Nanobody variants against a bacterial DUF302 domain-containing protein

The target was a bacterial DUF302 domain-containing protein: MSYYFAKTLNVPFDQAVEITIAALKQRGFGVLTRIDVKSTLKEKLDVEFRPYVILGACNPRMAHQALQAEDKIGTMLPCNVIVQELDGKSEVAAVDPVASMQAIDNDTLTAIAMKVRDELKATIQSL

The starting nanobody, numbered sequentially along its chain, was: EVQLVESGGGLVQAGGSLRLSCAASGFSVSSYPMDWYRQAPGKQRVVVASIFIAGMTAYSNSVKGRFTISRDNAKNTVYLQMNSLKPEDTAVYYCAADYGEIYERELEYYWGQGTQVTVSS

Predicted complex (target, then binder):
């Protein structure tokens, strides 16, 4: 079982990020957090790294349901979607929350995770 | 069985406009990302515009604001509206369909035959 859904895009990194945010928005996901891994590694460790961003995507209604079902689930939220430059191309990958939450024995949460998974997969498939 | 046929190229004065068409058969233009590439004499083929399955568009910096990619799903056709043309836009223009599947890292394309655009100064 893979823990992600991924697709390669034929656009520059910055445009891939913009397009990913727009595709997430079409599916009801706002981006709540953004971590620029390249700049962070340069700042903290003085190392060069490829363009790589981590976006924290959140559907508020689904997140609220998950928090009602499992009070520690915030350790697994928001759902991460990454954009990175690999081999001169842009790659977008979204987490599969069913895979990432396997350790949690909660049927109500599993049902919510399956809905989020389906929406994130559809987001990647739309690119 | 898959075909992409470009048309609409020609000779045009600088500042003019052209509209390129790419008629597809054997697949739906709404099912794959579609690109326009161009190849100037002695240069590499480069992407200038893209339209994604979800409808978002992307452009190279050299054409942004002047070119518009669009598609007509009923006619199974992709367009490139080219305005404010410059001599630097002179190239063979190619339509391409991106067959990249989820989890694939390599881009795979079907290509058209190309249509020549020549912009005179």
């Amino acid at each position: 079982m893979s823990y992600y859904f991924a697709k390669t895009l034929n656009v520059p990194f910055d445009q891939a990020v913009e397009i990913t945010i727009a595709a997430l928005k079409q599916r009801g996901f706002g981006v709540l957090t953004r971590i620029d891994v390249k700049s962070t590694l340069k700042e903290k460790l003085d190392v060069e790294f490829r363009p790589y961003v981590i976006l924290g995507a959140c559907n508020p209604r689904m997140a609220h349901q998950a928090l009602q079902a499992e009070d520690k689930i915030g350790t697994m939220l928001p759902c991460n979607v990454i954009v990175q430059e690999l081999d001169g191309k842009s790659e977008v990958a979204a987490v599969d929350p069913v895979a990432s939450m396997q350790a949690i024995d909660n049927d109500t949460l599993t049902a919510i995770a399956m809905k989020v998974r389906d929406e994130l997969k559809a987001t990647i498939q739309s690119l | 069985e898959v075909q992409l046929v470009e048309s609409g190229g020609g000779l045009v004065q600088a500042g003019g406009s052209l509209r390129l068409s790419c008629a597809a058969s054997g697949f739906s233009v709404s099912s794959y990302p579609m690109d326009w590439y161009r190849q100037a004499p002695g240069k590499q083929r480069v992407v200038v515009a893209s339209i994604f399955i979800a409808g978002m568009t992307a452009y190279s910096n050299s054409v942004k604001g002047r070119f518009t990619i669009s598609r007509d799903n009923a006619k199974n056709t992709v367009y490139l509206q080219m305005n404010s043309l410059k001599p630097e836009d002179t190239a063979v223009y190619y339509c391409a369909a991106d067959y990249g599947e989820i989890y694939e890292r390599e881009l795979e394309y079907y290509w058209g035959q190309g249509t020549q655009v020549t912009v005179s100064s």

All structures and binding effects described here came from computation rather than experiment.

Round 1 made the swap Tyr103→Arg in the binder's CDR3 loop, and predicted affinity was lower than for the starting design. The tyrosine had rested against target Tyr4 and Phe5 and hydrogen-bonded to the backbone of Tyr4, while its own backbone paired with that of Ala6. The arginine variant could not be placed reliably, but a flexible, charged side chain probably covered this strand less well than a ring. The starting design remained the current lead.

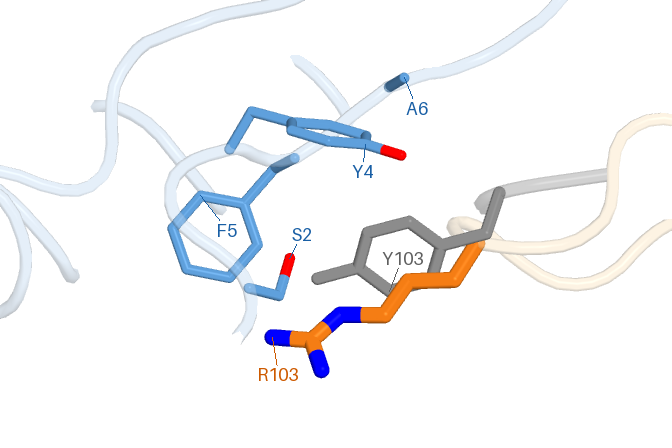
Tyr103→Arg beside target Ser2, Tyr4, Phe5 and Ala6, with the old side chain gray, the new one orange and target residues blue. Throughout, dashed lines are the polar contacts of just the one model drawn; the text counts only contacts that most of the models share.

Round 2 combined Tyr103→Phe with Leu107→Tyr, both in CDR3, and came out far behind in the prediction. Phenylalanine kept the ring but lacked the hydrogen-bonding hydroxyl, while tyrosine added bulk where leucine had fitted against target Thr8, Asn10 and Lys89. No dependable structure emerged, and either swap could have been responsible.

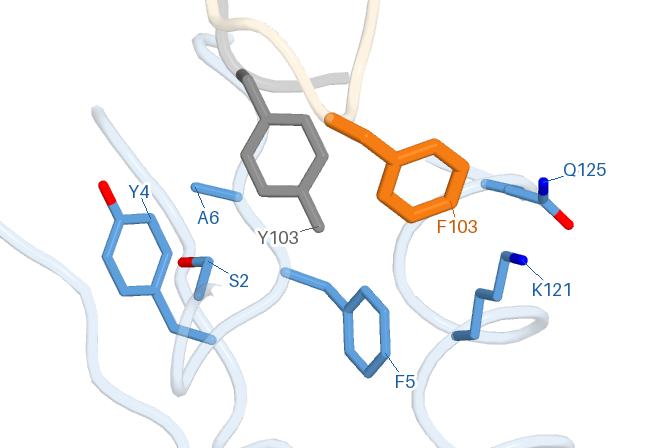
Tyr103→Phe near target Tyr4, Phe5, Ala6, Lys121 and Gln125.

In round 3, the CDR3 swaps Gly100→Asp and Glu104→Ser were predicted to be damaging. Gly100 had only grazed target Lys7, and Glu104 had bonded to target Thr8 through its backbone, which serine could also supply. These contacts did not explain the loss, and the variant's placement was uncertain.

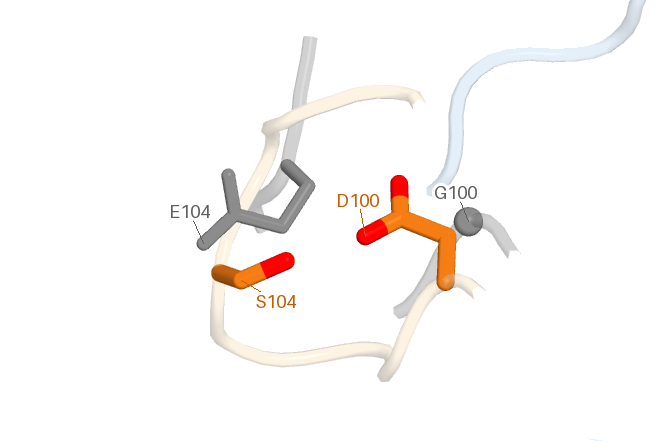
Gly100→Asp and Glu104→Ser, with no target residue close enough to draw.

Round 4 tried Phe52→Val in CDR2, and predicted affinity was far higher. Phenylalanine had touched a hydrophobic patch of target Leu9, Val11, Ile19 and Leu127. Valine reached only Ile19 and Leu127, but binder Ser50 gained a hydrogen bond to the backbone of target Asn10, and binder Ala58 settled against target Gln15. The ring may have propped the surfaces apart, whereas a smaller nonpolar group let its neighbours close in. This variant became the current lead.

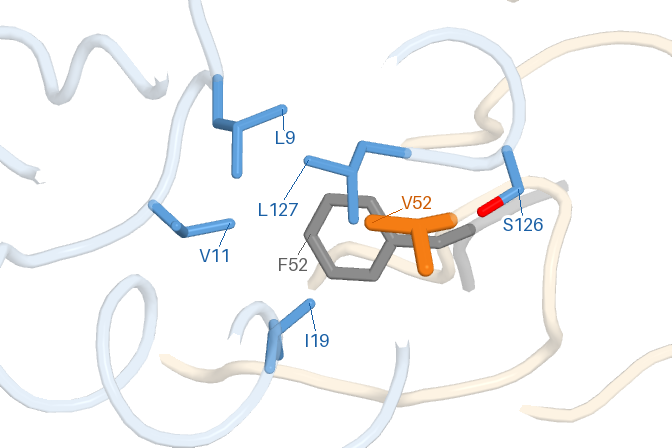
Phe52→Val among target Leu9, Val11, Ile19 and Leu127.

With Ala54→Arg and Ala58→Ile in CDR2, the round 5 variant was far less likely to bind, by the model. Ala54 had lain against target Ser126, joined backbone to backbone, and Ala58 against target Val11 and Gln15. The new contacts could not be established, though larger side chains plausibly crowded one or both sites.

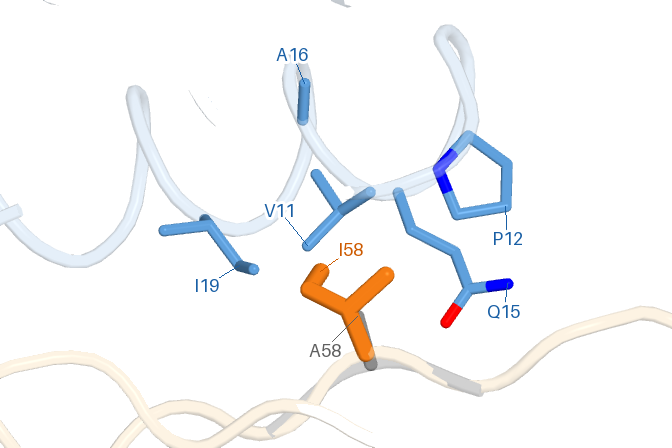
Ala58→Ile laid onto the earlier design's pose, near target Val11, Gln15 and Ile19.

Round 6 paired Pro33→Glu in CDR1 with Ala58→Thr, and predicted affinity was far lower. Pro33 had only brushed target Lys7 and Leu127, but its rigid ring may have shaped the loop. Threonine brought a branched, polar group to the spot facing target Val11 and Gln15. Without a trustworthy complex, both explanations stayed open.

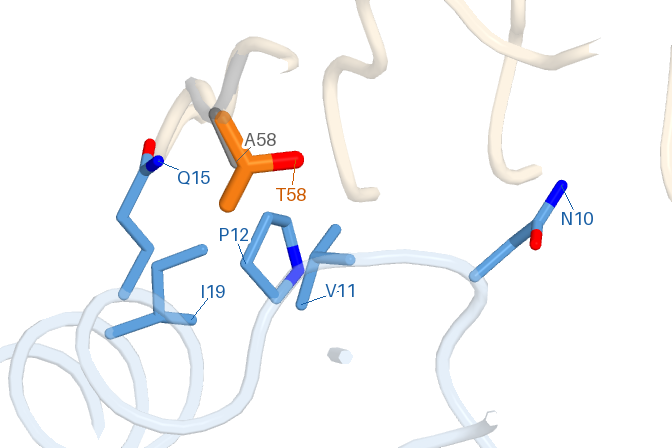
Ala58→Thr laid onto the earlier design's pose, near target Val11, Pro12 and Gln15.

Round 7 tested Ala58→Tyr alone, which was predicted to be severely damaging. Although the model settled on no clear arrangement, the loss here belonged to a single swap. Together with the isoleucine and threonine variants, it suggested that target Val11 and Gln15 left room for little more than a methyl group.

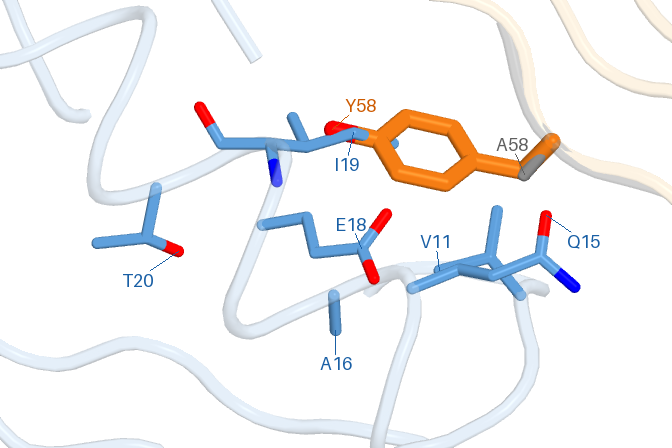
Ala58→Tyr laid onto the earlier design's pose, near target Val11, Gln15, Glu18 and Ile19.

In round 8, Val52→Met and the CDR3 swap Arg105→Tyr came out far behind in the prediction. Methionine lengthened the side chain facing target Ile19 and Leu127, perhaps restoring the crowding that valine seemed to relieve. Tyrosine lacked the charge for arginine's salt bridge with target Glu91. The variant's own contacts were unresolved.

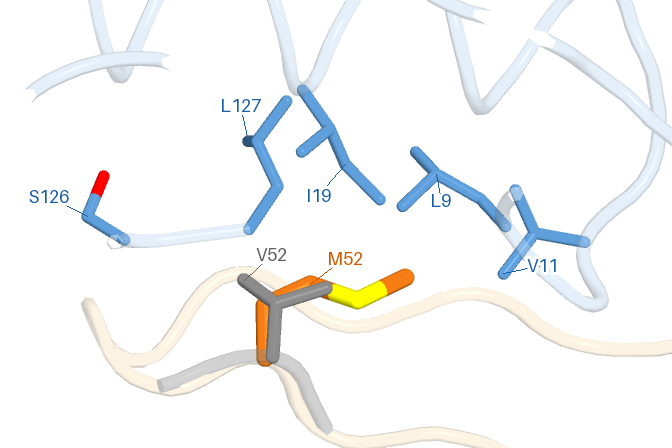
Val52→Met laid onto the earlier design's pose, among target Leu9, Val11, Ile19 and Leu127.

Round 9 introduced Met56→Pro in CDR2 and Leu107→Pro in CDR3, leaving the nanobody much less likely to bind, by the model. Met56 had stretched along a target helix at Ile19, Ala22 and Ala23, and Leu107 had covered target Thr8, Asn10 and Lys89. No reliable complex was obtained. Proline has little reach and restricts the backbone, so either swap might have cost packing or distorted its loop.

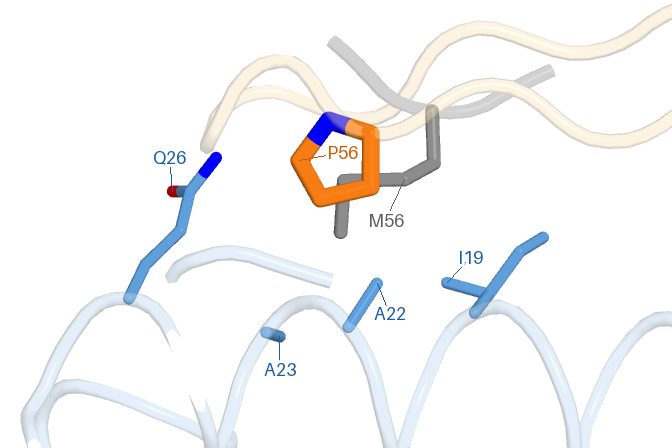
Met56→Pro beside target Ile19, Ala22, Ala23 and Gln26.

For Val52→His with Arg105→Asp, in round 10, predicted affinity was far lower. Histidine brought a larger, polar ring to the site facing target Ile19 and Leu127, and aspartate reversed the charge that had paired with target Glu91. Both were plausible mismatches, but the geometry was too uncertain to confirm either.

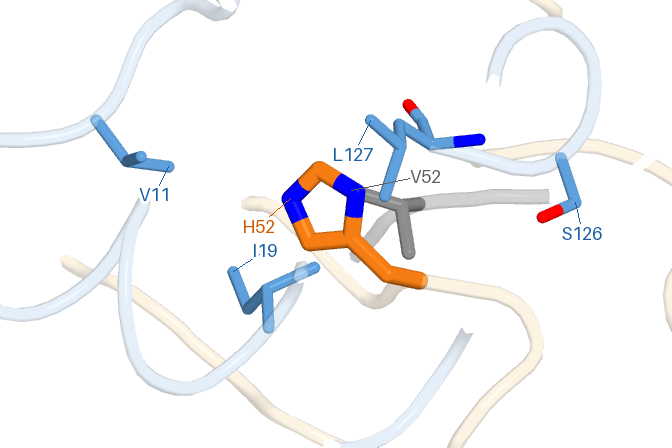
Val52→His near target Val11, Ile19, Ser126 and Leu127.

Round 11 joined Asp98→Phe and Arg105→Lys in CDR3, a pair predicted to be strongly damaging. Asp98 had made only glancing contact with target Thr8, and lysine preserved the positive charge suited to target Glu91, so the old contacts offered little explanation. A bulky ring might have disturbed the base of the loop, though no convincing structure was available. The round 4 design was still the current lead.

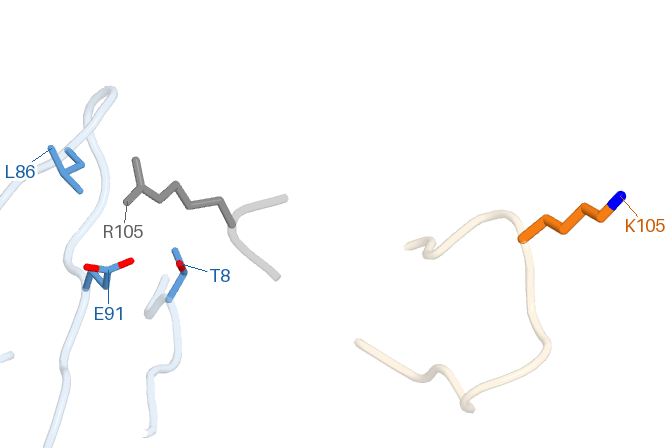
Arg105→Lys laid onto the earlier design's pose, near target Thr8, Leu86 and Glu91.

In round 12, Ser50→Leu in CDR2 and Ile102→Met in CDR3 came out ahead in the prediction. Leucine traded serine's hydrogen bond to the backbone of target Asn10 for nonpolar contact with Val11. Methionine kept isoleucine's contacts with target Phe5 and Ile124 and also reached Ala6 and Gln125. Elsewhere, the backbone of binder Ala54 bonded to target Gln26 and binder Lys64 met target Gln15, while binder Tyr109 lost its hydrogen bond to target Asn10. Broader packing apparently outweighed the lost bonds, though neither swap could be credited alone. Both were carried into the current lead.

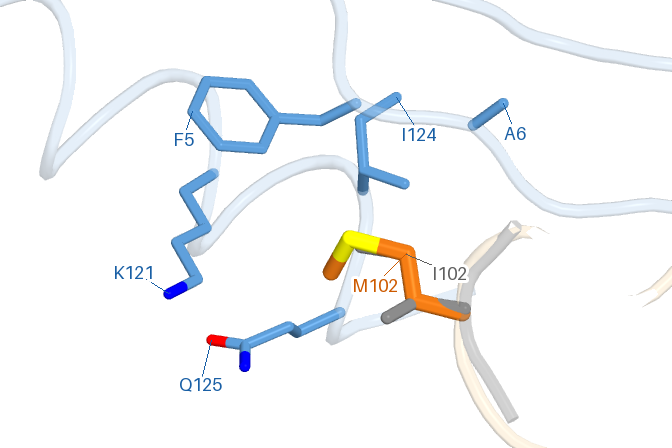
Ile102→Met among target Phe5, Ala6, Lys121, Ile124 and Gln125.

Round 13 made the CDR3 swaps Gly100→Ser and Glu108→Asn, and predicted affinity was higher. Neither position had been in steady contact with the target in the current lead; afterwards, serine merely skimmed target Lys7 and asparagine still had no lasting partner. Binder Tyr103 gained packing against target Ala6, while binder Arg105 lost its salt bridge with target Glu91. Direct contacts did not account for the gain, which may have reflected a change in loop shape. This variant became the current lead.

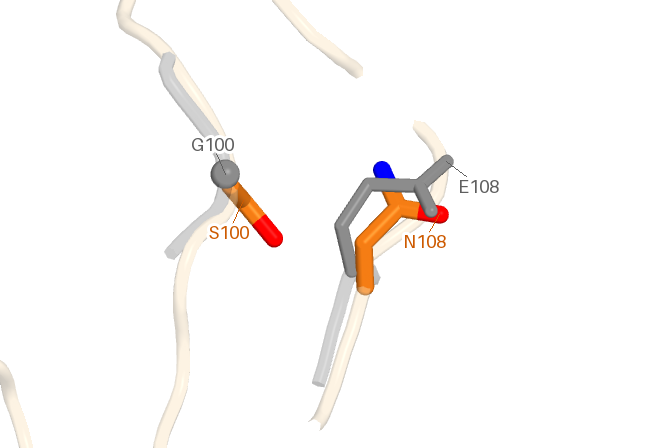
Gly100→Ser and Glu108→Asn, with no target residue close enough to draw.

Round 14 combined Val52→Arg with Met56→Asn, and the result was far less likely to bind, by the model. Arginine touched target Leu127 and bonded to its backbone, but gave up Ile19. Asparagine met target Ala22 and Gln26, losing methionine's hold on Ile19 and Ala23. Binder Ala54 also parted from target Ser126, and binder Ala58 from target Val11. New contacts, including a salt bridge from binder Lys64 to target Glu18, apparently could not offset placing polar groups on a hydrophobic surface.

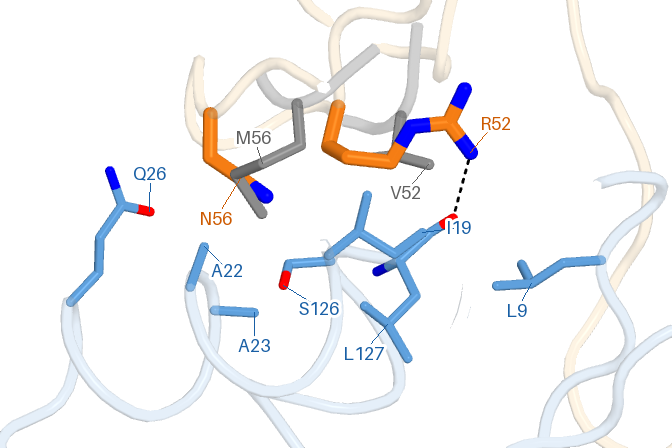
Val52→Arg and Met56→Asn near target Ile19, Ala22, Ala23, Gln26 and Leu127.

In round 15, Met56→Leu and Met102→Ile came out far behind in the prediction. Leucine retained the contacts with target Ile19, Ala22 and Ala23. Isoleucine reached only target Ile124, whereas methionine had also touched Phe5, Ala6, Lys121 and Gln125. Binder Val52 lost its packing against target Ile19, as did binder Tyr103 against target Ala6. This pattern pointed toward position 102, although a cost from the branched leucine could not be excluded. Neither swap was kept.

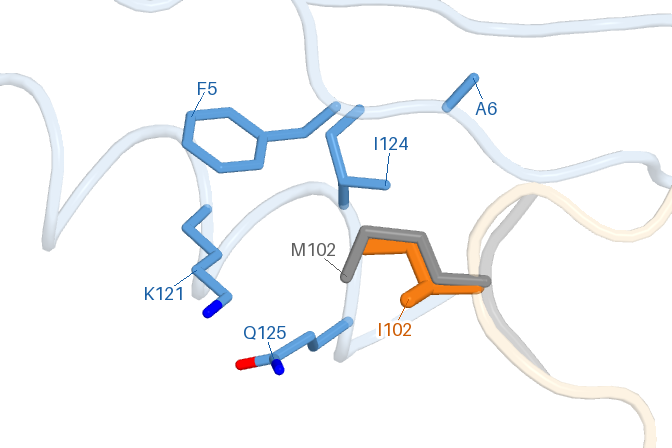
Met102→Ile among target Phe5, Ala6, Lys121, Ile124 and Gln125.

The best design overall was that of round 13, carrying Ser50→Leu, Phe52→Val, Gly100→Ser, Ile102→Met and Glu108→Asn. Its predicted affinity was far higher than that of the starting design, and its interface was modelled with confidence.

Its sequence was: EVQLVESGGGLVQAGGSLRLSCAASGFSVSSYPMDWYRQAPGKQRVVVALIVIAGMTAYSNSVKGRFTISRDNAKNTVYLQMNSLKPEDTAVYYCAADYSEMYERELNYYWGQGTQVTVSS

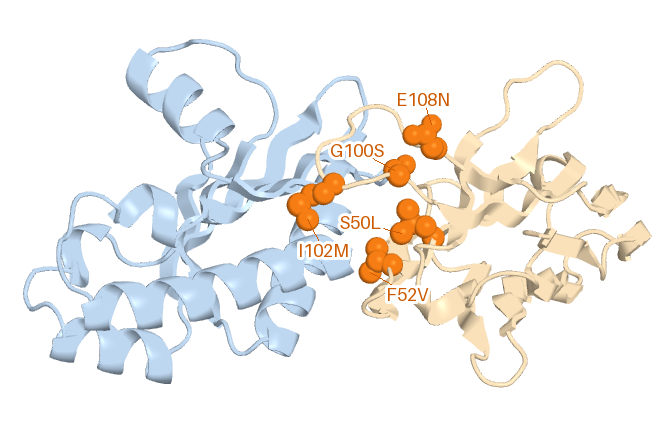
The whole final complex, with the target pale blue, the binder pale orange and side chains that differ from the start as orange spheres.

Against this target, the predictions favored nonpolar side chains of well-matched size. In CDR2, that meant a compact valine at 52 against target Ile19 and Leu127, a small alanine at 58 against Val11 and Gln15, and methionine at 56 along the helix, with the backbone of binder residues 53 and 54 bonded to target Ser126. Leucine at 50 on target Val11 was favored jointly with a long, unbranched methionine at 102, spanning the target's Phe5 strand and Ile124 helix. Binder Tyr103 supplied a ring and hydrogen bonds along that strand, while binder Leu107 and the framework residues Tyr37 and Val47 gathered around target Asn10.

The clearest things to avoid were aromatic bulk at binder positions 52 and 58 and arginine at 103, each tested alone. Paired swaps argued more tentatively against polar groups at 52 and 56, proline at 56 and 107, and isoleucine at 102. Every replacement of binder Arg105 fared poorly in the predictions, but always alongside another swap, and the best design did without its salt bridge.